The starting design is a 91-residue minibinder set against a periplasmic heavy metal sensor from an Acidobacteriota bacterium.

Target: MTTKSWVVAACSLVLVLAQSPDGLAQSRSRWWQSEEVQQELRLSADAVNRIDEIYESEIPILRSGWREFNRLEKAFDALLERDEVSEPEVSHELEHLEAARAELRKSRTLMLFRMHRVLTAEQRQLLDAYNERRRNERRQRDSGTSDHRQRL

Starting binder: MSRRRIRRRVRRLLREPEPTGDEVRAVFRDLSPADQGRAARRLAAWIEPDGSLAEEFADDPAGLLSFFLFLQGPDGVRDALYEILDLLEDD

Structure prediction before any mutation:
Amino acid sequence: MTTKSWVVAACSLVLVLAQSPDGLAQSRSRWWQSEEVQQELRLSADAVNRIDEIYESEIPILRSGWREFNRLEKAFDALLERDEVSEPEVSHELEHLEAARAELRKSRTLMLFRMHRVLTAEQRQLLDAYNERRRNERRQRDSGTSDHRQRL
Amino acid sequence: MSRRRIRRRVRRLLREPEPTGDEVRAVFRDLSPADQGRAARRLAAWIEPDGSLAEEFADDPAGLLSFFLFLQGPDGVRDALYEILDLLEDD
Repeated sequence: MTTKSWVVAACSLVLVLAQSPDGLAQSRSRWWQSEEVQQELRLSADAVNRIDEIYESEIPILRSGWREFNRLEKAFDALLERDEVSEPEVSHELEHLEAARAELRKSRTLMLFRMHRVLTAEQRQLLDAYNERRRNERRQRDSGTSDHRQRL
Repeated sequence: MSRRRIRRRVRRLLREPEPTGDEVRAVFRDLSPADQGRAARRLAAWIEPDGSLAEEFADDPAGLLSFFLFLQGPDGVRDALYEILDLLEDD
């Protein structure tokens, strides 16, 4: 017998079976939909829904802004390859490109900020610890310290 | 470049402490068009699992990679390399 008594095991089994495929539900971009994260942070359904709403509203804006930034970057690269280009023209287009870059970084940062603001300070610390554990586990696997590499 | 050589290069990059976005872009560029599409669809699912993002970028898989790297931040480079490696080892 384990820590999963017949009552706790039934609840845990239902939650596991109701989740999306582990890889997709536990993607880095959608950490709040991971059942493991929800349990470790003790996220309420309301918190999960609020984080999801922020993400779903902002991702299309970030996608659109990313396309515009890439267009400006390509145009700037093409400008620099022209045989006859003036310094004022380069300066102007560089300012335009850097403003778009800054806007993108600002938008991504504010999206993440709003999502994390749904969490309490304790929950944010728990999330940071969870993410650090996952990164450390991956680094150990990549460095070849894992014994399974030898067993195949 | 052959799939075997690309796998070897990805494994080498994953052993490095800090692989770069330019290095994963170079790996991606050397994939066949079919593998670029498959890799991009896998990466898009990290962001929007319902396939809508993958369809939006269906004609621009390199653009999808760049968006993934921007959105995921510093750890995104390793995440992309793992997906490419997993894709190549499935065949």

Binder helix 5 lays F67, F70 and L71 across a patch that includes target I59, L62, W66 and L104. Binder E48 and E56 pair with target arginines nearby, while helix 6 forms salt bridges to target R135, R138 and D142. All structures and binding effects here are computed, reflecting a model's assessment of the interface rather than any measurement. The best design so far serves as each trial's parent.

Trial 1 is L53F+F67Q. Binder L53 rests against target R63, and F67 against target L62, R63 and W66. The pair is predicted to bind far worse. F53 still meets target R63, but Q67 keeps only target W66. Putting a polar amide on a largely hydrophobic patch is a plausible cause, though neither mutation is tested alone.

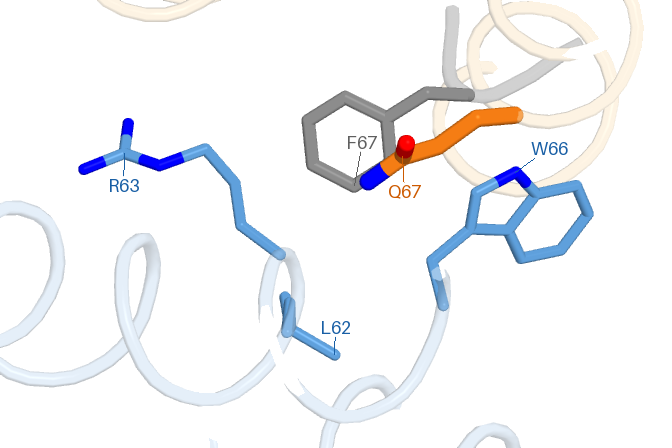
F67Q with target L62, R63 and W66, showing the old side chain in gray, the new in orange and target residues in blue. Throughout, dashed lines are the polar contacts of just the one model drawn; the discussion ignores those that don't recur across predictions.

Trial 2 is E48D+L53V+R78K. Binder E48 pairs with target R30 and touches target I59, L53 meets target R63, and R78 pairs with target D142. The predicted effect is neutral. The binder repositions and the shorter D48 and V53 give up some packing, but both salt bridges survive, perhaps because the charges are conserved.

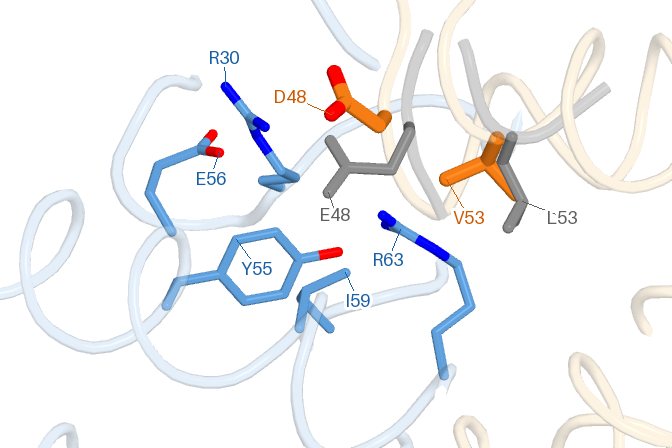
E48D+L53V with target R30, Y55, E56, I59 and R63.

Trial 3 is I47K+E48S+G63Y. Binder I47 has backbone hydrogen bonds to target R30 and Y55 and, like E48, touches target I59; G63 grazes target W66. The set is predicted to destabilize the complex severely. The binder moves, K47 retains only the bond to target Y55, S48 loses steady contact, and Y63 reaches target N70. Lost packing and the lost salt bridge to target R30 may both contribute.

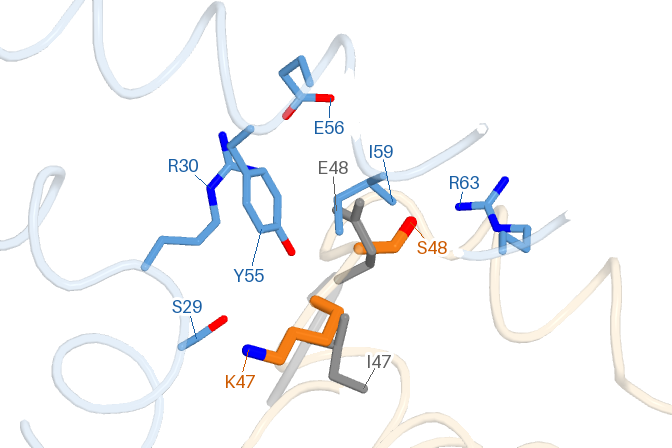
I47K+E48S with target S29, R30, Y55, E56, I59 and R63.

Trial 4 is S66N, at a binder serine lying against target W66. The mutant is predicted to bind better and becomes the parent. N66 touches the same tryptophan, so its own contacts do not explain the gain. A new hydrogen bond from binder S52 to target R63 may help.

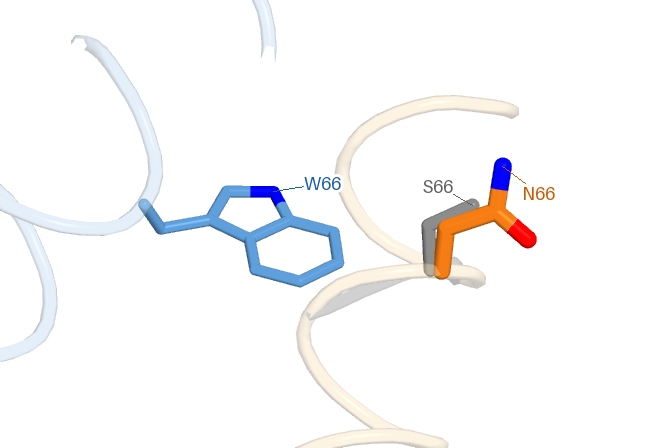
S66N with target W66.

Trial 5 is L71Y. Binder L71 touches target I59 and makes a backbone hydrogen bond to target R108. The result is level with the parent by the score. Y71 keeps that bond and reaches target S29, L62 and M111, but the binder resettles, and positions 47, 48 and 71 all lose target I59. Gains and losses may cancel.

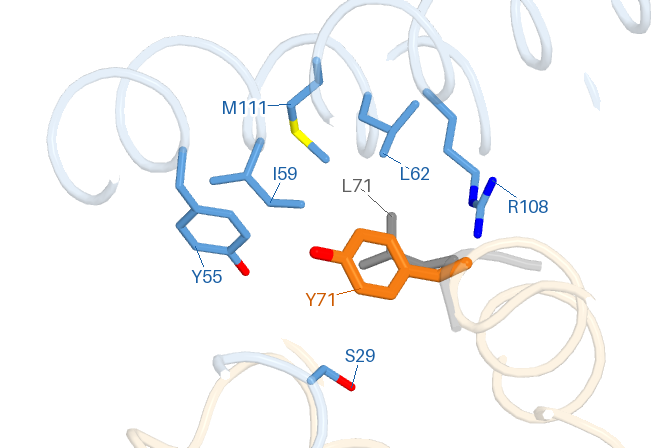
L71Y with target S29, Y55, I59, L62, R108 and M111.

Trial 6 is G63A+L71F, changing the glycine beside target W66 and the leucine on target I59. The combination is computed to be favorable and is carried forward. A63 makes a backbone hydrogen bond to target W66, while F71 nestles among target Y55, I59, L62 and M111. Binder D60 also pairs with target K74. Phenylalanine may fill the patch more fully, and alanine generally steadies a helix, but their shares cannot be separated.

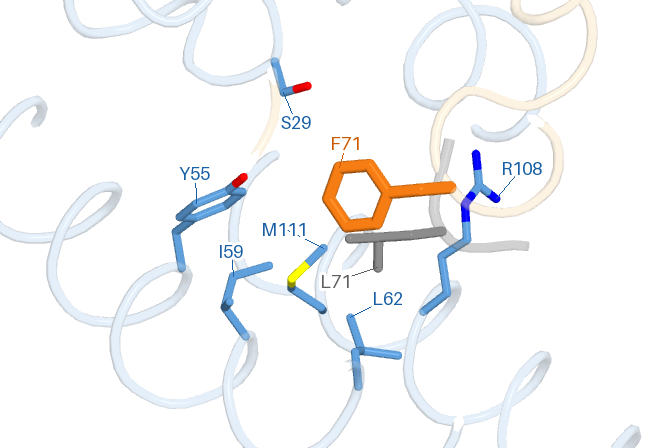
L71F with target S29, Y55, I59, L62, R108 and M111.

Trial 7 is Y82R. Binder Y82 leans on target R138 and hydrogen-bonds to target D142. Predicted binding is essentially unchanged, and the parent stays. R82 forms a salt bridge with target D142, possibly offset by its nearness to the positive target R138 and the loss of binder E83's bridge to target R28.

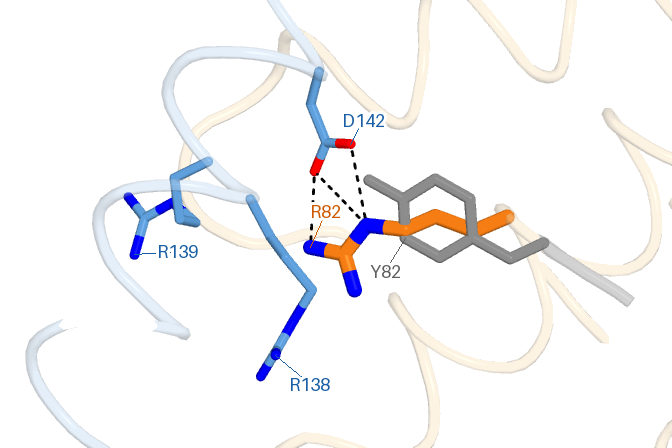
Y82R with target R138, R139 and D142.

Trial 8 is S52D+F57Y+Y82R. Binder S52 hydrogen-bonds to target R63, F57 touches target W66 and R67, and Y82 sits by target R138 and D142. This design is superior by the score and becomes the parent. D52 forms a salt bridge with target R63, Y57 stays on target W66, and R82 pairs with target D142 while touching target L15. Since Y82R alone made no predicted difference, the gain probably involves one or both other mutations, with the added acid a natural match for arginine.

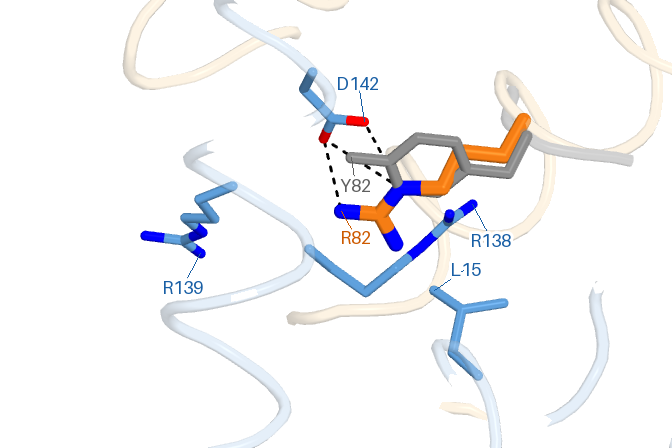
Y82R with target L15, R138, R139 and D142.

Trial 9 is R15E+Y57H+R78T. Binder R15 touches target S143, Y57 lies on target W66, and R78 pairs with target D142. The predicted effect is negative. E15 finds a hydrogen bond to target S146, but H57 only skims the tryptophan and T78 has no lasting partner. Either loss could be responsible.

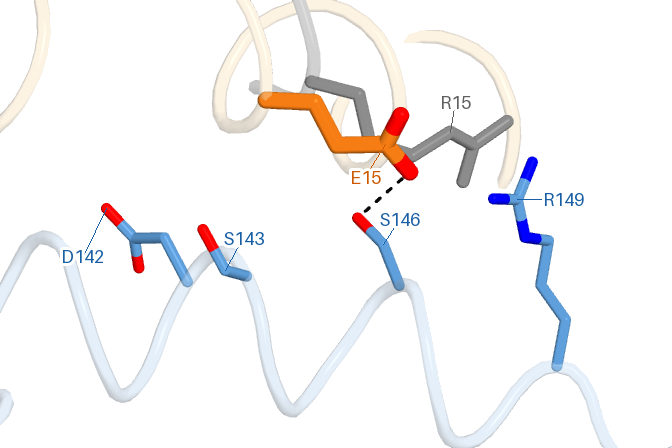
R15E with target D142, S143, S146 and R149.

Trial 10 is P49Y+Y57E, replacing the loop proline against target Q26 and R30 and the ring on target W66. The design is predicted to bind much worse. Y49 turns to target R63, and E57 pairs with target R63 and R67. The new salt bridges apparently cannot make up for the abandoned packing.

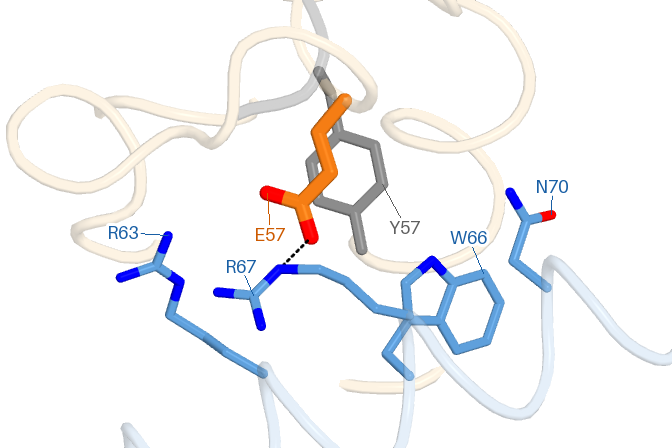
Y57E with target R63, W66, R67 and N70.

Trial 11 is P74I+R82W. Binder P74 touches target V8, and R82 bridges to target D142. The change is computed to be neutral. I74 makes little contact, while W82 hydrogen-bonds to target D142, suggesting that an uncharged donor can serve here.

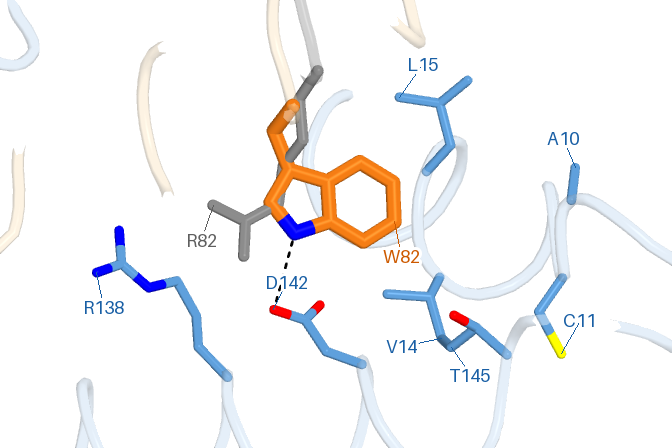
R82W with target C11, L15, R138 and D142.

Trial 12 is A63E+D79W+E83W. Binder A63 bonds through its backbone to target W66, D79 touches target L15, and E83 pairs with target R28. The trio is computed to be unfavorable. In a shifted complex, E63 meets target W66 and N70, W79 meets target L17 and R138, and W83 has no stable contact. The broken salt bridge may matter, as may binder Y57 leaving target W66.

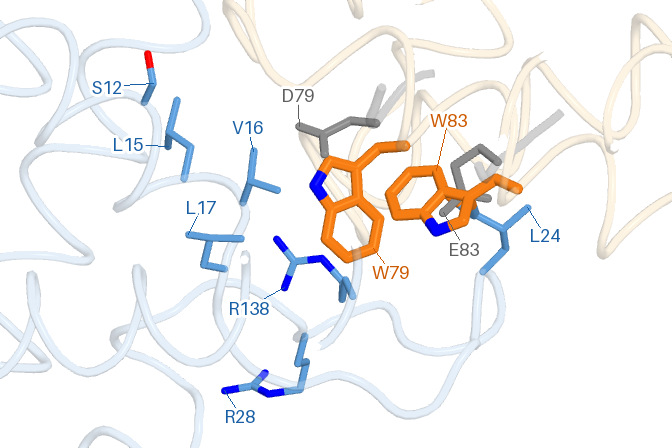
D79W+E83W with target L15, L17, R28 and R138.

Trial 13 is I47M+E56I+D79N. Binder I47 has its backbone bond to target Y55, E56 pairs with target R63 and R67, and D79 touches target L15. The predicted effect is strongly negative. The binder is displaced, M47 keeps the bond, and N79 just brushes target R138. I56 touches target R63 but cannot form either salt bridge, a likely part of the cost.

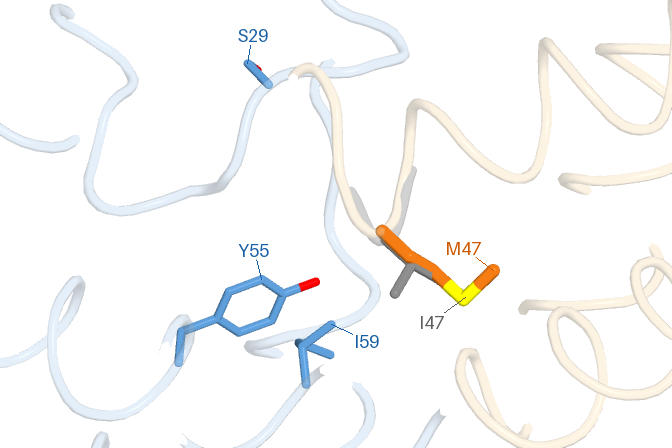
I47M with target S29, Y55 and I59.

Trial 14 is P49M, at the binder proline against target Q26 and R30. It is predicted to destabilize the complex. M49 hardly reaches target R30, and binder E48 loses target I59. Proline's rigid ring may hold this loop in a shape that fits, which would also agree with the P49Y trial.

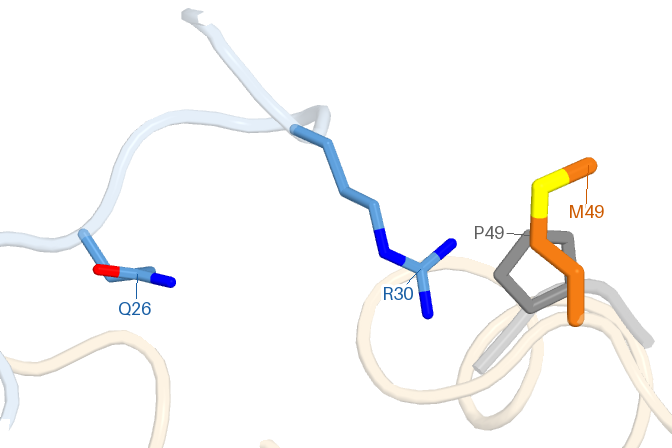
P49M with target Q26 and R30.

Trial 15 is A63V+F71W+R82N. Binder A63 adjoins target W66, F71 occupies the patch around target I59, and R82 pairs with target D142. The design is predicted to bind about as well as the parent, which is retained. V63 touches target W66 and N70, W71 keeps the patch and adds a hydrogen bond to target Y55, and N82 hydrogen-bonds to target D142. The patch seems to have room for a larger ring.

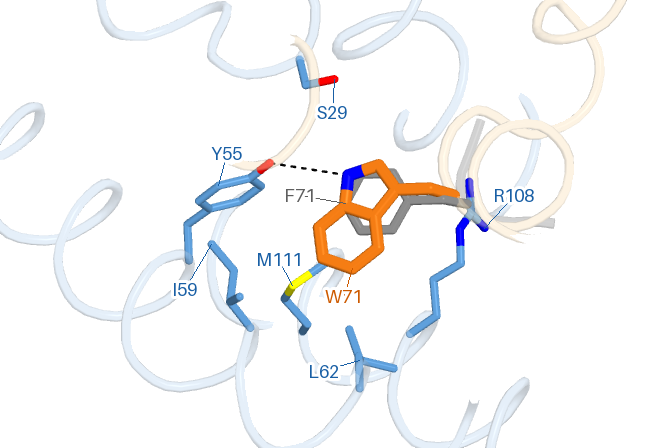
F71W with target Y55, I59, L62, R108 and M111.

Trial 16 is R15Y+I47A+A63V, at binder residues contacting target S143, Y55 and W66, respectively. The result is far inferior by the score. Y15 and V63 keep those neighbors, but A47 loses its backbone bond, and binder E56 and Y57 let go of target R63 and W66, respectively. A63V appeared in a neutral trial, so suspicion falls more on the other two, especially the truncated isoleucine.

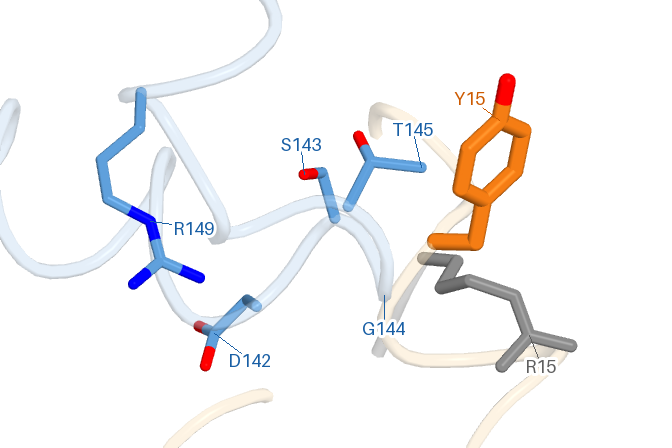
R15Y with target D142, S143, T145 and R149.

Trial 17 is Y57D, replacing the binder ring on target W66. The mutant is predicted to bind worse. D57 scarcely contacts target R67, and binder F67 loses target L62. As with histidine and glutamate here, the likely cost is lost packing against the tryptophan.

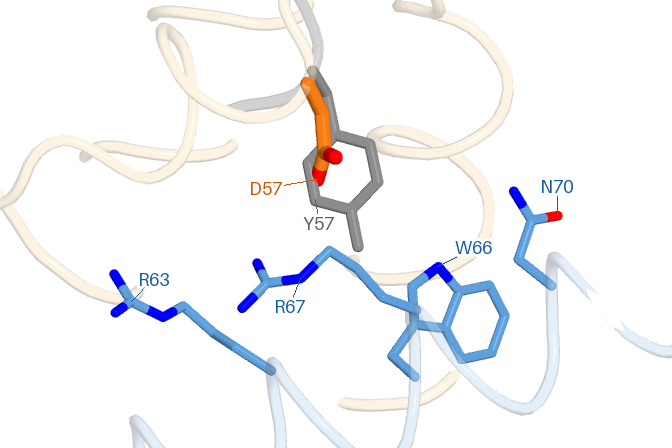
Y57D with target R63, W66, R67 and N70.

The best design overall comes from trial 8 and carries S52D+F57Y+G63A+S66N+L71F+Y82R. It is predicted to bind far better than the start, with a confidently modelled interface.

Final binder: MSRRRIRRRVRRLLREPEPTGDEVRAVFRDLSPADQGRAARRLAAWIEPDGDLAEEYADDPAALLNFFLFFQGPDGVRDALREILDLLEDD

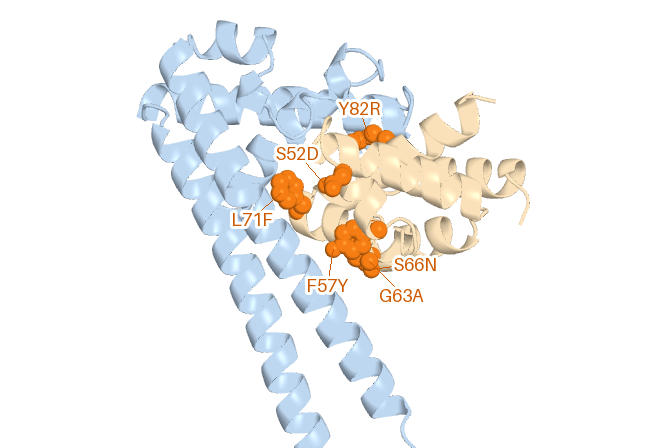
The final complex, with the target pale blue, the binder pale orange and side chains that differ from the start as orange spheres.

Against this target, the predictions favor an aromatic center with acids at its rim. Binder F67, F70 and F71 cover the surface around target I59, L62, W66, L104 and M111, although F70 is never varied. Target W66 is best flanked by phenylalanine or tyrosine at binder position 57, asparagine at 66 and a small residue at 63. Binder D52, E56 and D60 complement target R63, R67 and K74, while E83 pairs with target R28. Near target D142, the predictions lean toward a basic residue at binder position 78 and tolerate varied hydrogen-bond donors at 82.

The predictions argue against replacing binder P49 or trading the ring at 57 for an acid, even with target arginines nearby. Replacing I47, removing the charge at 56 and making 67 polar also look risky, though that evidence comes only from combined mutations.